# Fitting a helical minibinder to a PIN domain

The site on this PIN domain-containing protein from Bacteroidota posed a mixed chemical problem. Leucines and methionines lay among lysines, serines and exposed backbone, so a binder had to cover a greasy surface without stranding the polar groups around it.

Target sequence: MIYLLDTHILIWSLMYSSKLSDNCLEILKNKKNTIFVSAISFWEISLKHSLNKLEILGLMPDVFPELAIKAGYELLPLLPNEVANYHHLKATWHKDPFDRMLIWQAIQKNITLITKDENINKYQSAGLKVVW

The starting minibinder, 74 residues long: MTEAERRARDVNRELRRAERQVDEILKAGDAFFAERHVYVYEVQIKYMAGGDPELEAALAALVDRLLRLVRAAE

The predicted pose of the binder on its target:
């Protein structure tokens, strides 16, 4: 099975695994699963760090791609056409632009998004698959 | 104390802390979480080592030992 992590799930899976549901832990522990982390998540971490809105054990944002690879995750690039096509996401629910781009990337690639955010469930009408 | 001596003291303290915390997580039976902690400490302590080859070698040795313990517990 193929999954994409939202940014909070990425961070929790590396440092605060007690915040993950039993189902999420089971998905992450199953070596047959492919777990993607989007370039969008690394940008979100870096931006929030620069705004003093995120501190993760004193780690610089620069190390997070390496940590994801060491954890066995695969990195998902963000392609220009994916960004340009974002306007096709018809849902009108206002959300954080990082969340919306992550949702759009998951829809376009038909990947199940792992997220705890109940407001993201509303995007299932736009074709999003979600698990927690 | 010199800057190099302070760096070595701080790195060695963090190496000992990392070993204790990974051992505690392994005693609790959570090899998955233990493995993630090894990686987090590895990147953190490598940054603190500042390119010092002796400190990087000590870190590499600890990481190798801890990962073997984690894999034996899986």
């Amino acid at each position: 099975m193929i999954y994409l992590l939202d940014t909070h799930i990425l961070i929790w899976s590396l440092m605060y695994s007690s915040k993950l549901s039993d189902n999420c832990l089971e998905i992450l522990k199953n070596k047959k699963n492919t777990i993607f982390v989007s370039a969008i998540s690394f940008w979100e971490i870096s931006l929030k760090h620069s705004l003093n809105k995120l501190e993760i054990l004193g780690l610089m944002p620069d190390v997070f791609p390496e940590l994801a690879i060491k954890a066995g995750y695969e990195l998902l690039p963000l392609l220009p056409n994916e960004v340009a096509n974002y306007h096709h996401l018809k849902a009108t629910w206002h959300k954080d632009p990082f969340d919306r781009m992550l949702i759009w990337q998951a829809i376009q690639k038909n990947i199940t998004l792992i997220t705890k955010d109940e407001n993201i469930n509303k995007y299932q009408s736009a074709g999003l698959k979600v698990v927690w | 104390m010199t800057e190099a001596e302070r760096r070595a003291r701080d790195v060695n303290r963090e190496l000992r802390r990392a070993e204790r915390q990974v051992d505690e997580i392994l005693k609790a039976g959570d090899a998955f979480f233990a493995e993630r902690h090894v990686y987090v400490y590895e990147v953190q302590i490598k940054y603190m080592a500042g390119g010092d080859p002796e400190l990087e070698a000590a870190l590499a040795a600890l990481v190798d030992r801890l990962l073997r313990l984690v894999r034996a517990a899986e």

All structures and binding effects here were predicted by computation, and none was measured. The binder met the target through its second helix, where the mutations fell unless noted otherwise. Each candidate was made from the current lead, initially the starting design. Residues belong to the binder unless assigned to the target.

## Candidate 1

E42M and V43D were modeled together and appeared to impair binding. E42 had formed a salt bridge with target K70, and V43 had rested against target V63, E66 and L67. No reliable pose emerged. A carboxylate beside hydrophobic residues and a glutamate was plausibly costly, though neither mutation was isolated. Both were dropped.

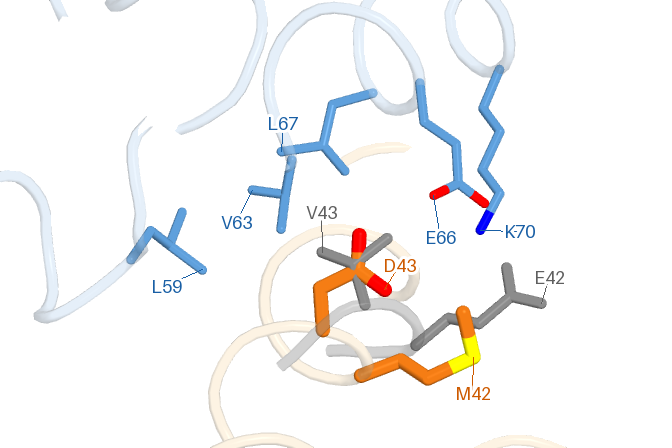
V43D and E42M near target V63, E66, L67 and K70, with old side chains gray, new ones orange and target residues blue. Dashes in these pictures mark polar contacts in a single prediction; the discussion ignores those that don't recur across predictions.

## Candidate 2

Compared with the current lead, F32Y showed about the same predicted affinity and was not kept. Tyrosine retained the contact with target K29 but lost L28, while binder R36 gave up its hydrogen bonds to the target's Y73 and S13 backbone. Those contacts seemed dispensable.

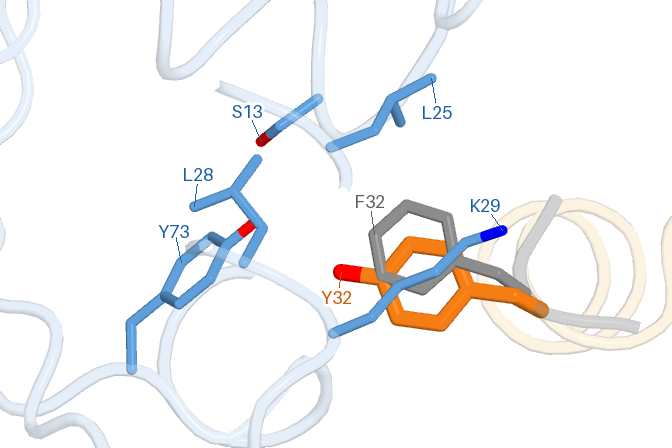
F32Y beside target L25, L28 and K29.

## Candidate 3

Computed binding for Y39R was essentially unaltered. Arginine lay against target K70 as tyrosine had, despite their like charges, perhaps because its long stem could pack while its tip stayed solvated. Y39 remained.

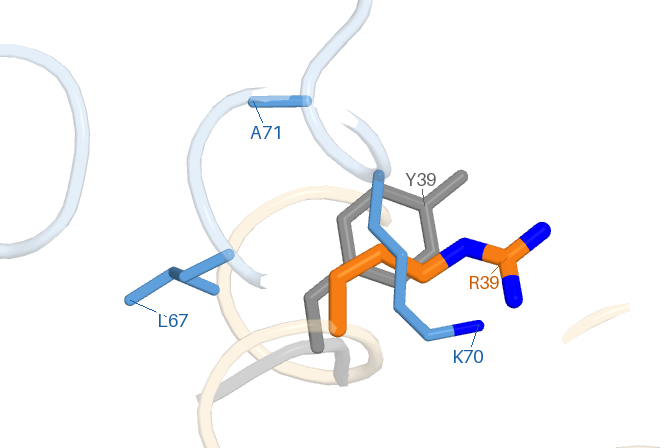
Y39R beside target L67, K70 and A71.

## Candidate 4

Modeled together, F32W and Q44R appeared to enhance binding, and this became the current lead. The larger indole kept target L28 and K29 and also reached L25. R44 preserved glutamine's contact with target L59 and added a hydrogen bond to the target's L57 backbone. Elsewhere, D30 gained a salt bridge with target K29, and R36 lost its bonds to target S13 and Y73. Broader hydrophobic coverage, the new polar contacts or both could explain the gain.

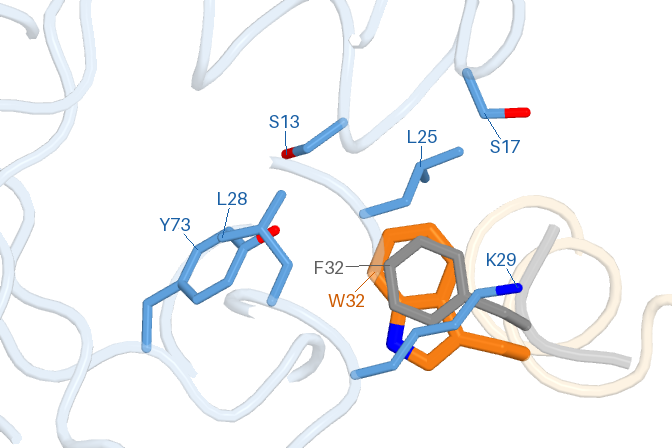
F32W among target L25, L28 and K29.

## Candidate 5

Against the current lead, Y39M showed no clear change in predicted affinity and was set aside. Methionine covered target K70 and A71 just as tyrosine had, suggesting that this patch did not require a ring.

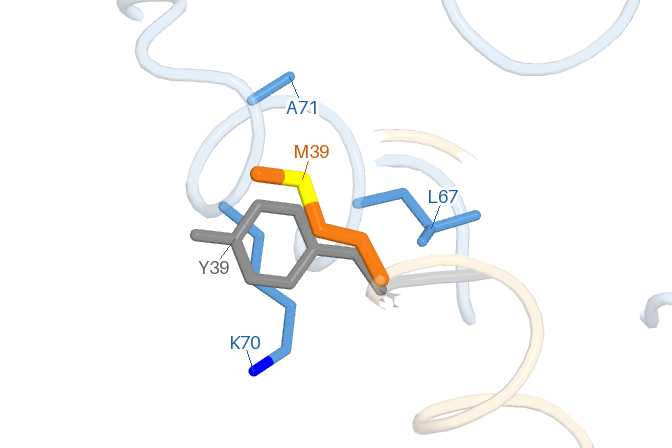
Y39M next to target K70 and A71.

## Candidate 6

For R36H with E42K, computed binding was far weaker, and neither was kept. R36 had touched target L14 and hydrogen-bonded to the backbone of target A71, while E42 had paired with target K70. The variant could not be placed with confidence. Histidine may have been too short to reach that backbone, and lysine may have repelled the target's lysine.

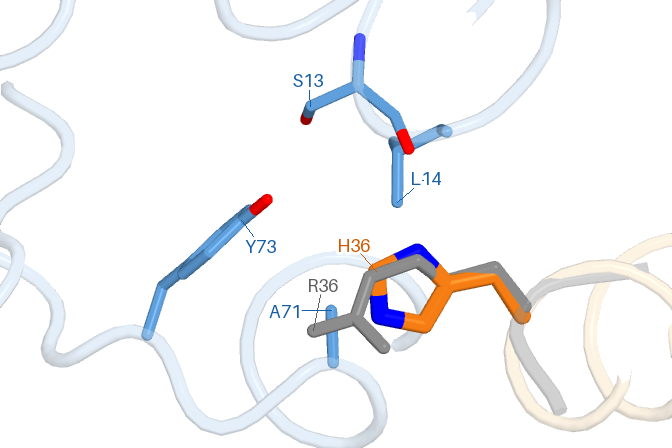
R36H near target S13, L14, A71 and Y73.

## Candidate 7

F33K appeared to strengthen binding in the model and was carried forward. Phenylalanine had lain across target M15, Y16 and S17, whereas lysine only grazed S17. Meanwhile, binder V40 gained contact with target L14. Removing the ring may have let the helix settle better, although the contacts alone did not establish why.

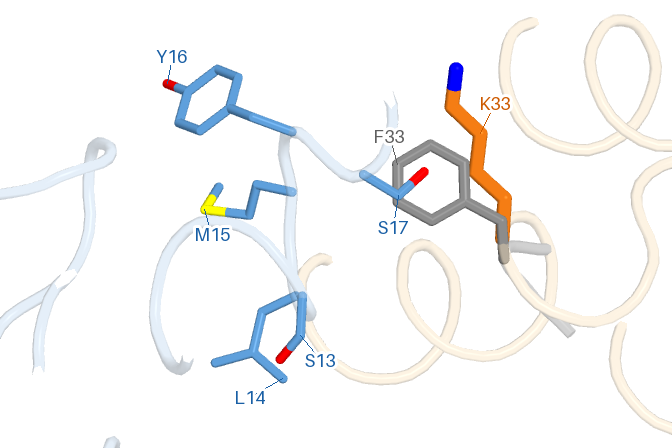
F33K alongside target M15, Y16 and S17.

## Candidate 8

The binder carrying R44E roughly matched the current lead in predicted affinity. Glutamate traded the hydrogen bond to the target's L57 backbone for packing against target L59, so neither that bond nor the positive charge seemed essential. R44 stayed.

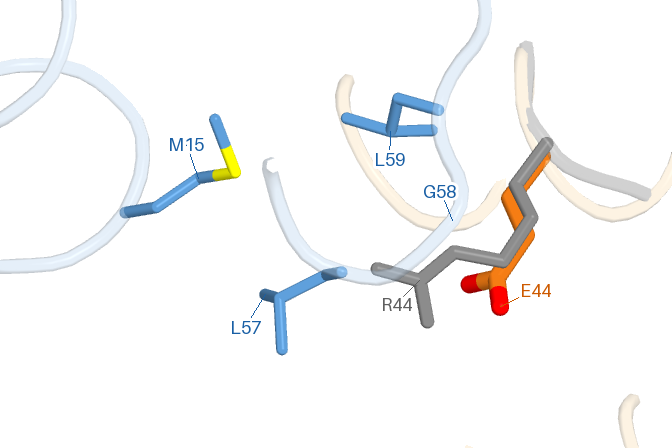
R44E by target L57, G58 and L59.

## Candidate 9

V40M left computed binding about where it was. Valine had sat against target L14 and M15, while methionine brushed target M15, L57, L59 and L67. The longer, flexible chain apparently exchanged close packing for diffuse contact, and valine was retained.

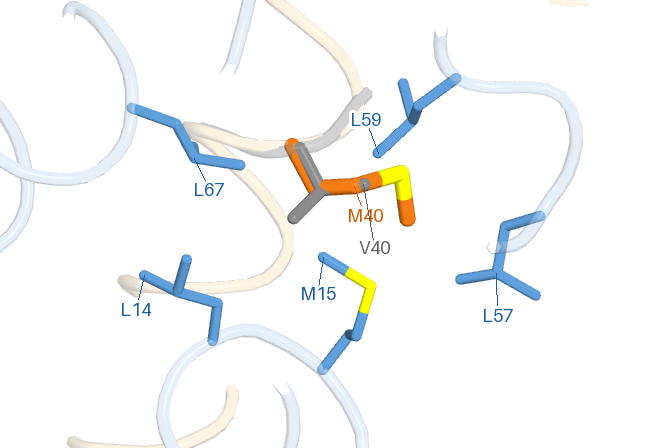
V40M among target L14, M15, L57, L59 and L67.

## Candidate 10

R36F and R44I, modeled as a pair, appeared to impair binding severely and were discarded. The arginines had donated hydrogen bonds to the target backbone at A71 and L57, which neither hydrophobic side chain could do. Without a dependable pose, that explanation remained an inference.

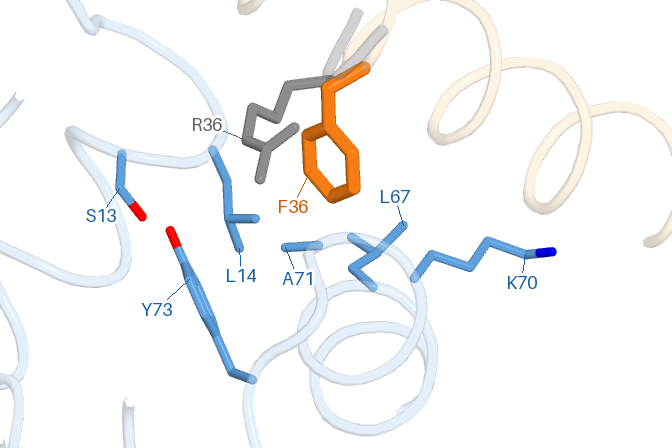
R36F near target L14, A71 and Y73.

## Candidate 11

Relative to the current lead, R36F with V43T showed a large loss of predicted affinity and was rejected. Again the pose was uncertain. Threonine brought a hydroxyl to where valine had met target V63 and L67, and phenylalanine could not reproduce the bond to target A71. Repeated losses pointed toward R36, although it was never mutated alone.

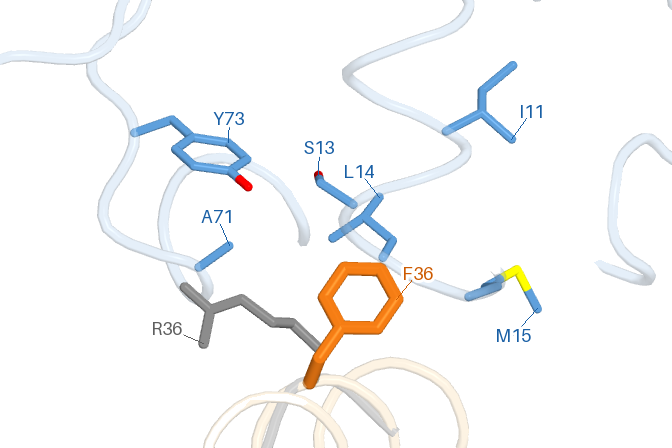
R36F, laid onto the earlier design's pose, near target L14, A71 and Y73.

## Candidate 12

D30W, in a binder loop, together with R44Y gave much weaker computed binding. W30 leaned on target K29, which aspartate had only skimmed. Y44 replaced arginine's backbone hydrogen bond with packing against target M15, L57, L59 and L67. The binder shifted, however: R17 and Q21 formed hydrogen bonds with the target's M15 backbone and S17, while W32 left target L25, L28 and K29 for K31. The new contacts probably could not repay unseating W32, and both mutations were dropped.

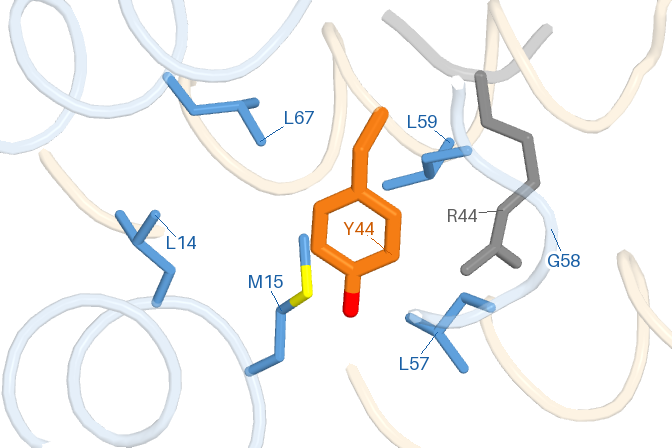
R44Y among target M15, L57, L59 and L67.

## Candidate 13

When modeled, V40A appeared to weaken binding, so valine stayed. Alanine lost the packing against target L14 and M15 and scarcely reached target L59 and L67. Since methionine had been tolerated, this hydrophobic patch seemed to need more bulk than a methyl group.

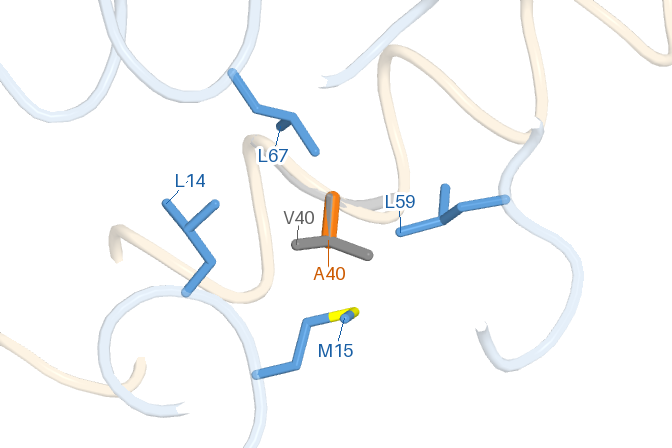
V40A facing target L14, M15, L59 and L67.

## Candidate 14

With E42Y, predicted affinity was similar to the current lead's. Tyrosine gave up the salt bridge but lay against the same target K70, and V40 picked up target L67. Packing may have compensated for the lost charge pair. E42 was kept.

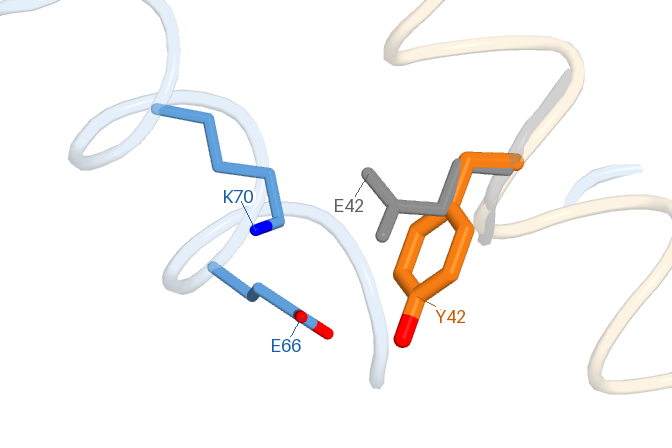
E42Y beside target E66 and K70.

## Candidate 15

Computed binding was effectively unchanged by K46E, which was not adopted. Neither side chain held a persistent contact with the target, which probably explained the indifference to charge reversal.

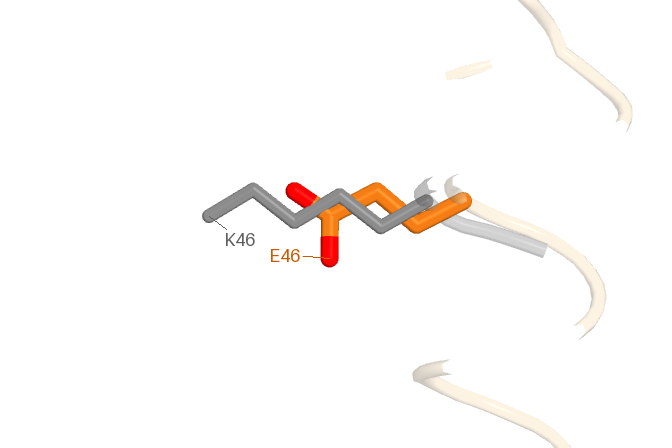
K46E, with no target residue close enough to be drawn.

## Candidate 16

V43A appeared to improve modeled binding and joined the current lead. Alanine kept the contact with target V63 but lost L67, and binder R36 stopped packing against target A71. The contacts did not account for the gain, though a smaller side chain may have eased crowding.

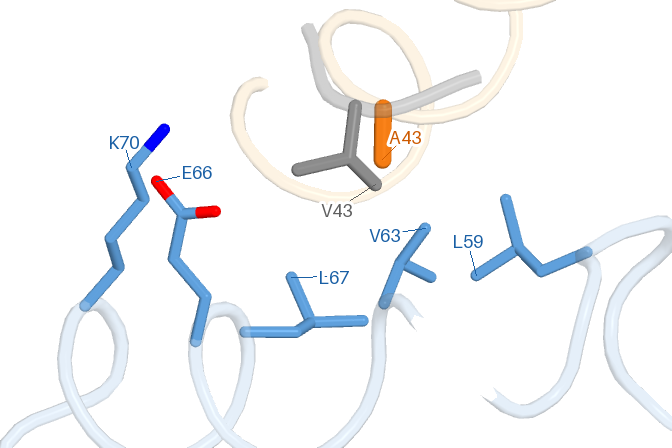
V43A opposite target V63, E66 and L67.

## Candidate 17

Compared with the current lead, Y39N with E74V showed no appreciable change in predicted affinity. The shorter asparagine still touched target K70 but lost A71, which binder R36 packed against once more. Position 74, at the binder's nonhelical end, made no lasting target contact as either residue. Neither mutation was retained.

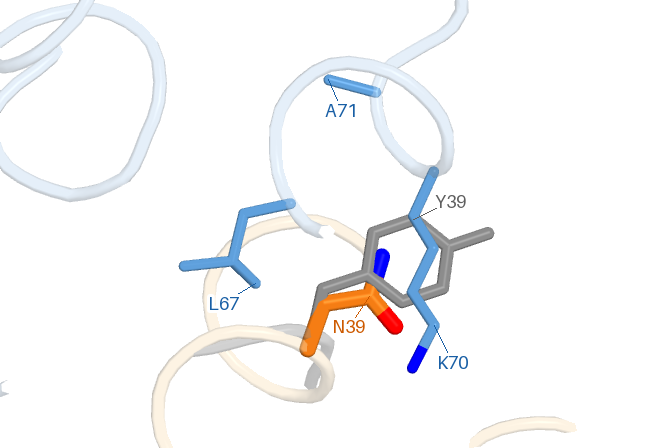
Y39N near target L67, K70 and A71.

## What the target asked of a binder

Candidate 16 was the best overall. It carried F32W, F33K, V43A and Q44R, had a confidently modeled interface, and was predicted to bind far better than the start.

Its sequence: MTEAERRARDVNRELRRAERQVDEILKAGDAWKAERHVYVYEARIKYMAGGDPELEAALAALVDRLLRLVRAAE

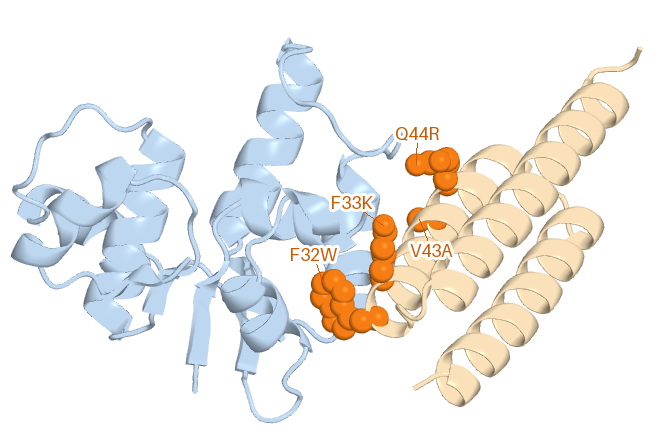
The whole final complex, with the target pale blue, the binder pale orange and side chains that differ from the start as orange spheres.

The predictions favored a helix whose side chains matched the surface in size and polarity. Tryptophan at 32 covered target L25, L28 and K29, although its benefit was never separated from Q44R. Arginine at 36 reached the target's A71 backbone, and valine or methionine at 40 faced the hydrophobic patch around target M15. Alanine was preferred to valine at 43, and lysine to phenylalanine at 33.

Around this core, D30 and E42 paired with target K29 and K70, H37 and Y41 met target M15, and Y47 met target M60. Positions 39, 42 and 44 each tolerated some change in chemistry. The predictions argued against shrinking position 40 to alanine. On the evidence of paired mutations only, they also disfavored replacing R36, putting lysine at 42 or aspartate at 43, and adding aromatic bulk at both 30 and 44.